The target was an ABM domain-containing protein from Bdelloidea.

Target sequence: MSRSFIRCVVDIYVKPESIEKVRAILLKIVEDSRTEDGCVEYHLFENISDKFQFTFIEIWESEDAFEDHLQSDHIRQASVDVNGDLSKTPDIKRYKYVQVTSRKKNLSKISRFCTLI

Starting nanobody, numbered sequentially along the chain: QVQLVESGGGLVQAGDSLRLSCAASGRTLSTYAMAWFRQAPGKEREFVAAILGAGGKTYYADSVRGRFTISKDNAKNTVNLRMNSLKSEDTAIYYCAAAKSPFVVRPGEEEEYGYWGQGTQVTVSS

Predicted structure:
């Protein structure tokens, strides 16, 4: 059993004329993805400063679970459905958690990088 | 980890046909776009052909349209390039590539691809 959950951040860039259509498709992706094995969290966000940019922020039990998600039938169908509606290819970033450690002899800062929402 | 291995290169005569194959291992990339690029001596690497994972739509550089055919074999987890009516100008190292994600907007652009093979040499003599 893997204990290395990963966080995935996926930026979606939408053509202005396609915003309502794509938003509906992205919401359906959230619903379907939450039913997948290995999906821990799946949320859709709108960029406050750029209403044509959406972001999925997700947690998966493993990188293999995320790859299975990317090869799922509903993601395949979504890629067909948004054809011509995106202004550029989505940006996919995969992160593993950085553990916070404390040692009595070391007063050095423990560097923790968090994904801001 | 994804590995791509090209095969089928070689020396042929102008007008001949040749079939390149690219085997993917590690992870299945059935939903990802796959492409062939090539680099001739002294030139920048250029797009040859791509096939999308979803729907199987194909794209070709103008210089190869009508002569080259890209296809997938899901059973073998391979992508193939059949090259007909070869010309001396087709002499190059041919690279197999796989996209970074299932969603590709510009399949002819190198930055869309995150996994690359080592290449196979094709030499066309006149």
């Amino acid at each position: 059993m893997s204990r290395s959950f990963i966080r995935c951040v996926v930026d979606i860039y939408v053509k202005p004329e396609s915003i309502e259509k794509v938003r509906a498709i992205l919401l359906k992706i959230v619903e379907d993805s939450r039913t997948e094995d290995g999906c821990v969290e799946y949320h859709l966000f709108e960029n406050i400063s750029d209403k044509f940019q959406f972001t999925f922020i997700e947690i998966w039990e493993s990188e293999d679970a995320f790859e299975d998600h990317l090869q799922s039938d509903h993601i395949r169908q979504a890629s067909v459905d948004v054809n011509g509606d995106l202004s550029k290819t989505p940006d996919i970033k995969r992160y593993k958690y950085v553990q916070v450690t404390s040692r009595k002899k070391n007063l050095s800062k423990i560097s923790r990088f968090c994904t801001l929402i | 980890q994804v590995q791509l291995v090209e095969s089928g290169g070689g020396l042929v005569q102008a007008g001949d046909s040749l079939r390149l194959s690219c085997a993917a291992s590690g992870r299945t990339l059935s939903t990802y776009a796959m492409a062939w690029f090539r680099q001739a001596p002294g030139k920048e690497r250029e797009f040859v052909a791509a096939i999308l994972g979803a729907g199987g739509k194909t794209y070709y550089a103008d210089s190869v349209r009508g002569r080259f055919t890209i296809s997938k074999d899901n059973a073998k987890n391979t992508v193939n390039l059949r090259m007909n009516s070869l010309k001396s100008e087709d002499t190059a190292i041919y690279y197999c590539a796989a996209a970074k994600s299932p969603f590709v907007v510009r399949p002819g652009e190198e930055e869309e691809y995150g996994y690359w093979g080592q290449g196979t040499q094709v030499t066309v003599s006149s």

All structures and all effects on binding described here were computed, not measured.

## Design 1: S101Q

The mutation S101Q, in the nanobody's CDR3 loop, improved predicted binding. Ser101 had rested against Ile92 of the target. Gln101 kept that contact, reached the target's Thr89 and formed a hydrogen bond to the backbone of its Pro90. The longer side chain probably carried a polar group across a gap that serine could not span. This became the best design so far.

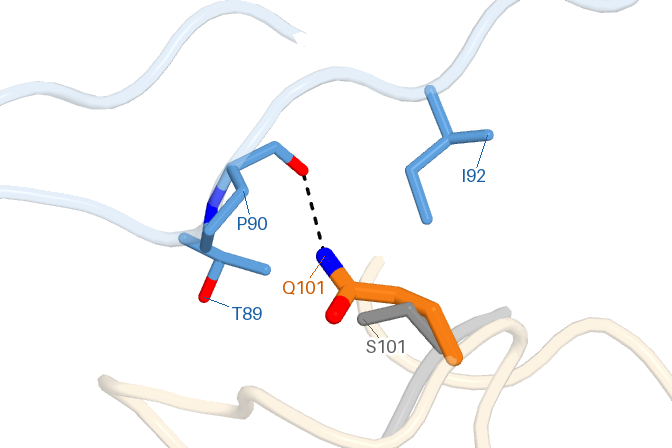
S101Q beside target Thr89, Pro90 and Ile92, with the old side chain gray, the new one orange and target residues blue. Here and below, any dashes link polar atoms that lie close in one sampled model; the discussion ignores those that don't recur across predictions.

## Design 2: P102K

Adding P102K, at the next CDR3 position, gave a much poorer predicted binder. Pro102 had lain against the target's helical residues Leu70 and Ile75, whereas the lysine variant could not be placed reliably. A flexible, charged side chain likely suited this greasy patch badly, and removing proline may also have loosened the loop. Proline was retained.

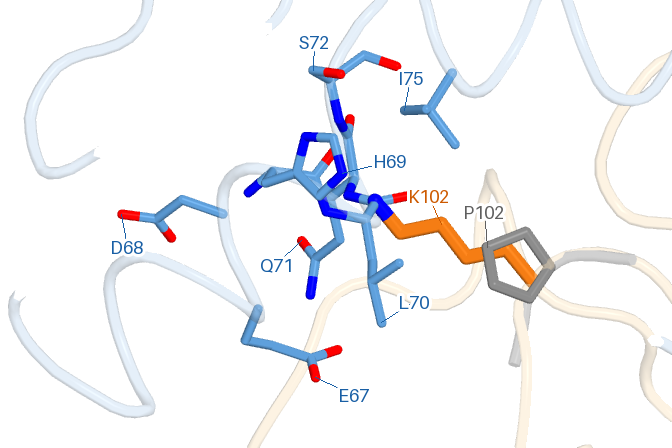
P102K laid onto the earlier design's pose, near target Leu70, Gln71 and Ile75.

## Design 3: S30A

With S30A in CDR1, predicted binding was essentially unchanged. Ser30 had made no lasting contact with the target, and Ala30 only grazed the target's Gln71. The serine hydroxyl apparently contributed little at this stage. Although the binder's Thr28 gained a contact with Gln71, the mutation was not carried forward.

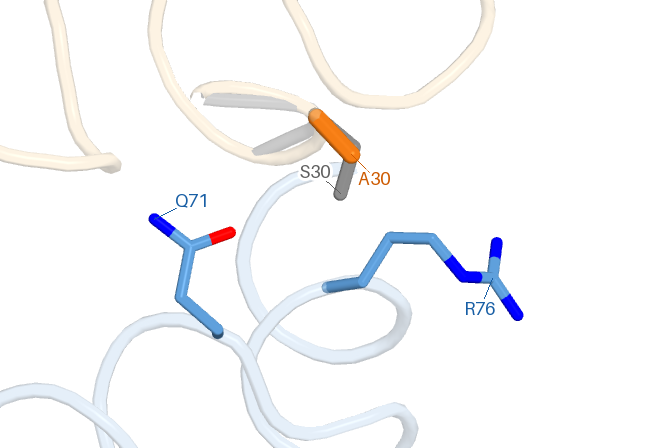
S30A with target Gln71 and Arg76.

## Design 4: Y32S

The CDR1 mutation Y32S was predicted to diminish binding. Tyr32 had formed a hydrogen bond with the target's Glu67, while Ser32 had no consistent partner. Both side chains end in a hydroxyl, but serine was presumably too short to deliver it to the target helix. The best design so far kept its tyrosine.

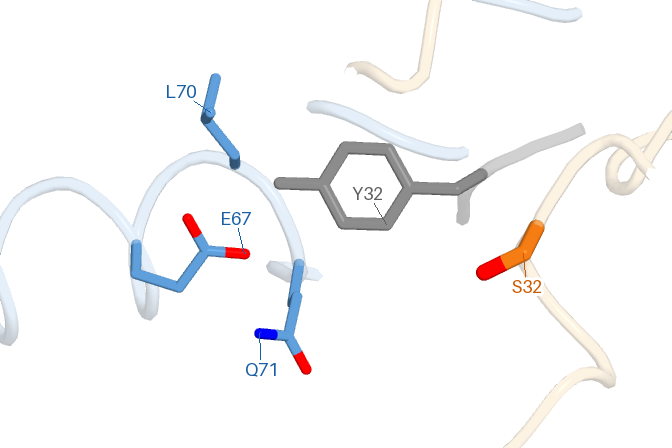
Y32S with target Glu67, Leu70 and Gln71.

## Design 5: V105L

Predicted binding was sharply reduced by V105L in CDR3. Val105 had nestled against Lys88 and Thr89 in a target loop, and its backbone had hydrogen-bonded to Thr89. No dependable binding arrangement emerged with leucine. Valine branches close to the backbone and favors an extended chain, so its shape may have mattered as much as its hydrophobicity. Valine stayed.

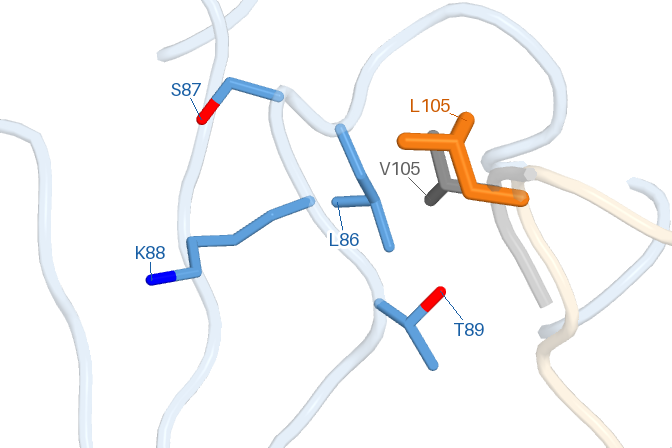
V105L beside the target loop from Leu86 to Thr89.

## Design 6: T31F

The design carrying T31F in CDR1 was expected to be a weaker binder. Like Thr31, Phe31 touched the target's Gln71 and Arg76, but it lost the hydrogen bond to the backbone of Leu70. The binder's Ala54 also shifted from target Arg76 to Val80. Aromatic bulk seemed a poor exchange for a small polar side chain, and the mutation was dropped.

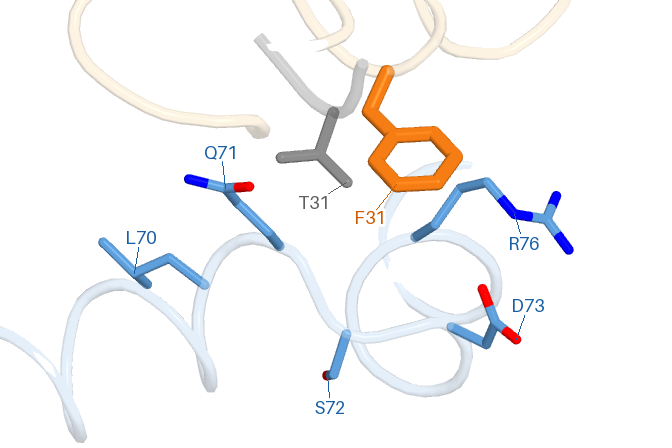
T31F with target Leu70, Gln71 and Arg76.

## Design 7: V104Y

V104Y, in CDR3, was far inferior by the score. Val104 had only brushed the target's Thr89, yet with tyrosine the position of the nanobody became uncertain. So faint a contact did not explain the loss, although the large ring might have disturbed the neighboring CDR3 residues. The mutation was discarded.

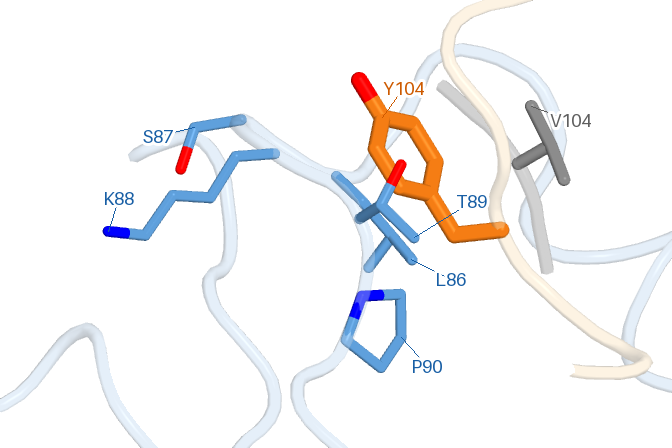
V104Y laid onto the earlier design's pose, beside target Leu86 through Pro90.

## Design 8: F103V

Shrinking a CDR3 side chain with F103V left predicted binding about the same. Phe103 had sat among the target's Ile75, Ala78, Ser79, Val82 and Pro90. Val103 gave up Ile75 and Ala78, and the binder's Gln101 lost its hydrogen bond to Pro90. These losses cost surprisingly little, perhaps because a smaller hydrophobic group still covered enough of the patch. Phenylalanine remained in the best design so far.

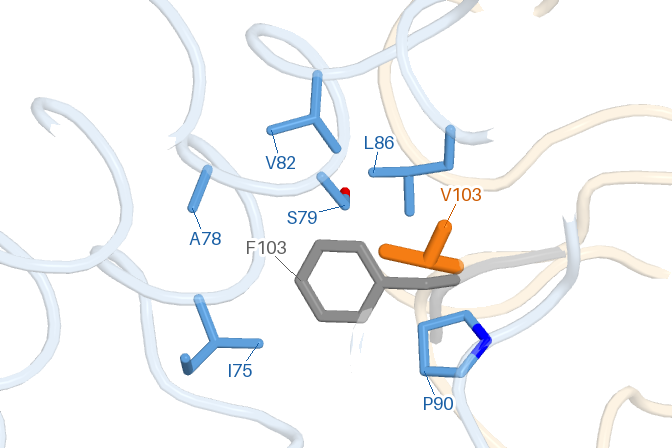
F103V among target Ile75, Ala78, Ser79, Val82 and Pro90.

## Design 9: A54L, Q101N and P102M

Combining A54L in CDR2 with Q101N and P102M in CDR3 greatly reduced predicted binding. On the target, Ala54 had contacted Arg76, Gln101 had engaged Thr89, Pro90 and Ile92, and Pro102 had met Leu70 and Ile75. The variant yielded no trustworthy model of the complex. Losing proline was a plausible cause, given P102K, but the mutations could not be separated. None was kept.

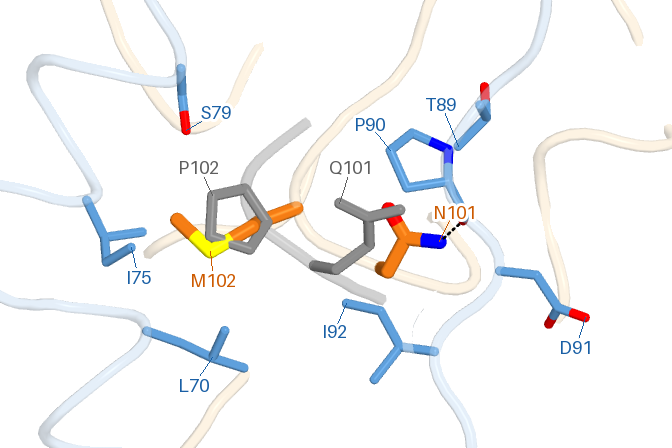
Q101N and P102M with target Leu70, Ile75, Pro90 and Ile92.

## Design 10: G108S

G108S, further along CDR3, was predicted to boost binding. Neither Gly108 nor Ser108 touched the target consistently, so the contacts offered no explanation. Serine allows fewer backbone conformations than glycine and may have steadied the loop. The best design so far now carried S101Q and G108S.

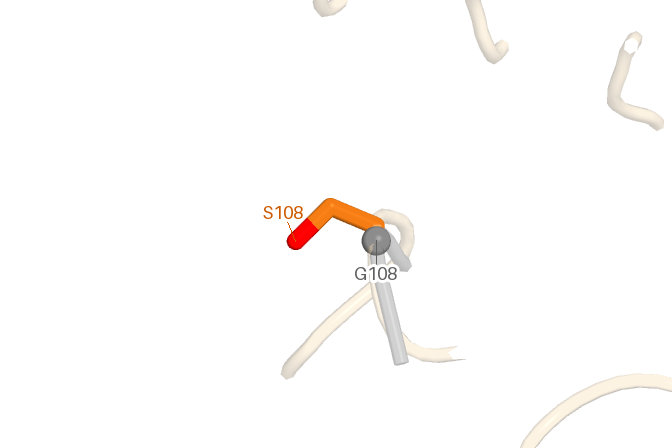
G108S, with no target residue close enough to be drawn.

## Design 11: R27K

The conservative CDR1 mutation R27K produced a poorer predicted binder. Arg27 had made only glancing contact with the target's Glu67 and Gln71, whereas Lys27 formed a salt bridge with Glu67. The contacts therefore did not account for the decline, a reminder that a new charge pair need not improve the whole interface. Arginine was retained.

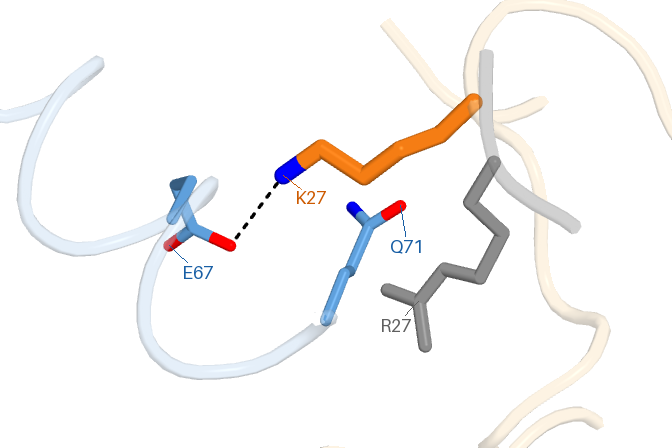
R27K with target Glu67 and Gln71.

## Design 12: S30G, T31N and F103V

A design with S30G and T31N in CDR1 and F103V in CDR3 was inferior by the score. Position 30 remained marginal, skimming the target's Gln71 instead of Arg76. Where Thr31 had simply leaned on Gln71, Asn31 hydrogen-bonded to the target backbone at Leu70, Gln71 and Ser72. Val103, however, lost the target's Ile75, Ala78 and Val82. Reduced hydrophobic contact or glycine's flexibility may have outweighed the new bonds, but no single mutation could be blamed. All were set aside.

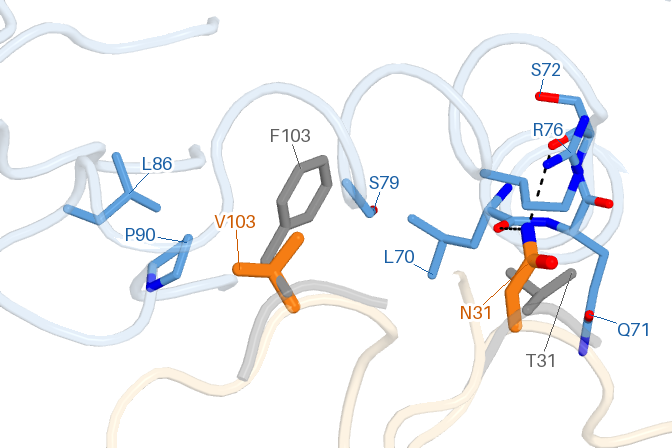
F103V and T31N with target Leu70, Gln71, Ser72, Ser79 and Pro90.

## Design 13: Y32N, G55S and R106N

Together, Y32N in CDR1, G55S in CDR2 and R106N in CDR3 were expected to make a stronger binder. Tyr32 had hydrogen-bonded to the target's Glu67, and Asn32 bonded to Gln71 instead. The binder's Ser30 gained hydrogen bonds to Gln71 as well, and Thr31 regained its bond to the backbone of target Leu70. Positions 55 and 106 stayed at the fringe, near target Val80 and Thr89 respectively.

Unlike the earlier Ser32, Asn32 found a replacement partner, which suggested that a reorganized CDR1 network helped, although no design isolated its effect. All three mutations joined the best design so far.

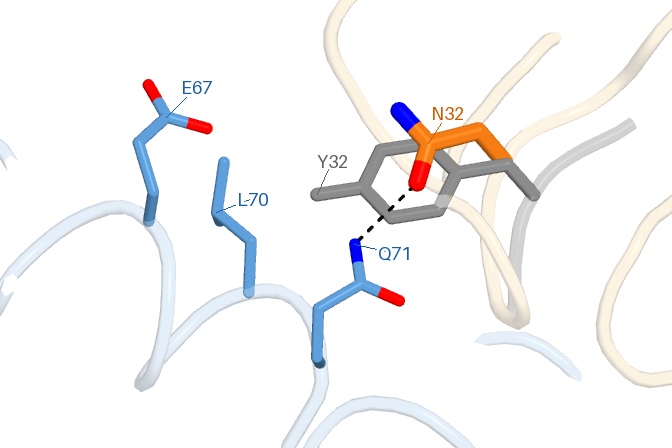
Y32N with target Glu67, Leu70 and Gln71.

## Design 14: T31D, P102A and V104I

T31D in CDR1, with P102A and V104I in CDR3, was predicted to diminish binding severely. Thr31 had hydrogen-bonded to the target's Leu70 and Gln71, Pro102 had rested against Leu70, and Val104 had lightly touched Thr89. The variant had no well-defined position on the target. Each site had already proved sensitive to a different single mutation, so any of them could have contributed. The set was rejected.

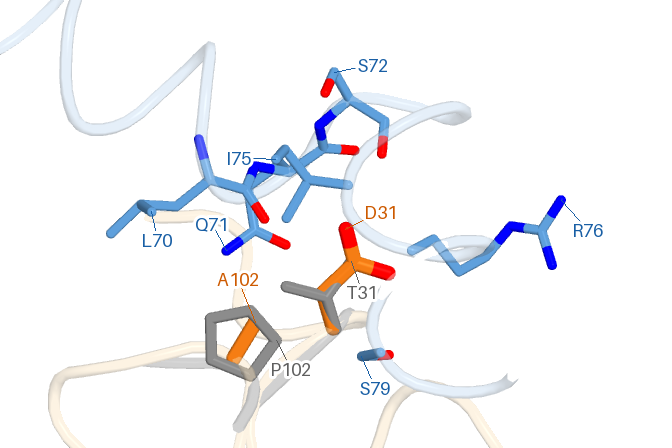
T31D and P102A laid onto the earlier design's pose, near target Leu70, Gln71 and Arg76.

## Design 15: R27L

With R27L in CDR1, the nanobody was expected to be a much weaker binder. Arg27 by now formed a salt bridge with the target's Asp64 and lay along Glu67, while Leu27 scarcely reached Glu67 and Gln71. The binder's Ser30 lost its hydrogen bonds to Gln71, and Thr31 its bond to Leu70. New contacts from binder Thr28 to Gln71 and from Gln101 to Thr89 did not compensate. Arginine's reach and charge probably helped hold CDR1 against this acidic helix, and it was kept.

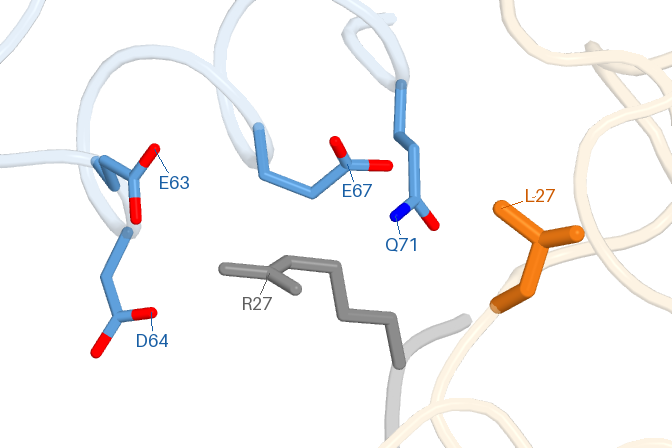
R27L with target Glu63, Asp64, Glu67 and Gln71.

## Design 16: R27Y, T31A and V105P

R27Y and T31A in CDR1, plus V105P in CDR3, made a far poorer predicted binder. The complex could not be modelled with confidence, but chemistry suggested several causes. Tyrosine lacked the charge that had paired Arg27 with target Asp64, and alanine lacked the hydroxyl that Thr31 had offered near target Leo70 and Gln71. Proline, having no backbone NH, may have broken the hydrogen bond from position 105 to target Thr89. None of the mutations was adopted.

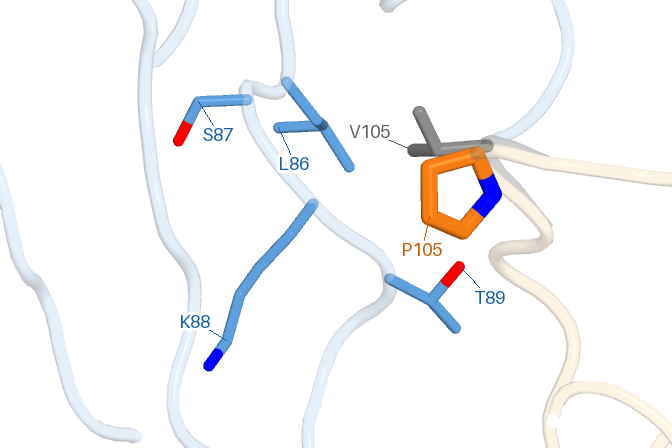
V105P laid onto the earlier design's pose, beside target Leu86 through Thr89.

## Design 17: P102Q

Predicted binding was greatly reduced by P102Q in CDR3. Gln102 replaced proline's nonpolar contact with target Leu70 by a hydrogen bond to that residue's backbone. Meanwhile the binder's Thr31 lost its own bond there, and Ser30 its bonds to target Gln71, though Gln101 gained contact with target Thr89. Glutamine may have competed with CDR1, but the poor showing of every design lacking Pro102 pointed to a broader need for its compact, rigid ring. Proline stayed.

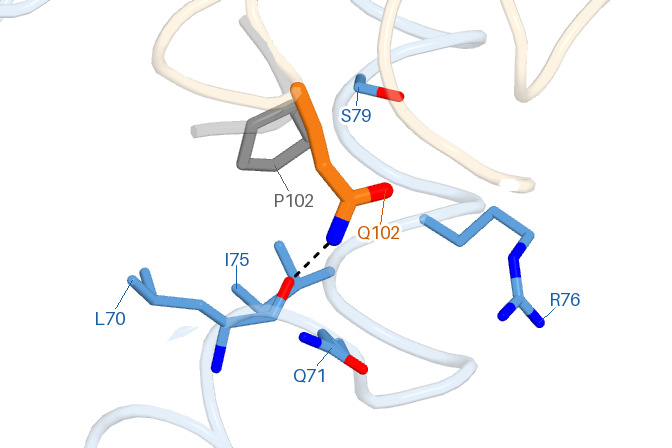
P102Q with target Leu70, Gln71 and Ile75.

## The best design and its lessons

Design 13 was the best overall, carrying Y32N, G55S, S101Q, R106N and G108S. It was a far better predicted binder than the starting nanobody, and its interface was modelled with moderate confidence.

Final sequence: QVQLVESGGGLVQAGDSLRLSCAASGRTLSTNAMAWFRQAPGKEREFVAAILGASGKTYYADSVRGRFTISKDNAKNTVNLRMNSLKSEDTAIYYCAAAKQPFVVNPSEEEEYGYWGQGTQVTVSS

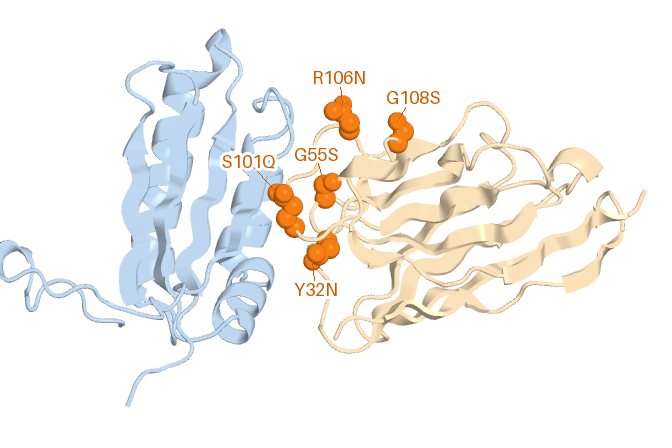
The whole final complex, with the target pale blue, the binder pale orange and side chains that differ from the start as orange spheres.

In CDR1, the predictions favored arginine at position 27, facing the target's Asp64 and Glu67, and compact hydrogen-bonding residues at positions 30 to 32, around its Gln71 and the Leu70 backbone. In CDR3, they favored glutamine at 101 to reach the target's Pro90 backbone, proline at 102 against Leu70, a hydrophobic residue at 103 near Val82 and Pro90, and valine at 105 along Lys88 and Thr89. Valine at 104 and serine at 108 were preferred despite little or no target contact.

The changes to avoid, by these predictions, were replacing the binder's Arg27, Thr31 or Pro102, enlarging Val104 or Val105, and leaving position 32 without a hydrogen-bond partner.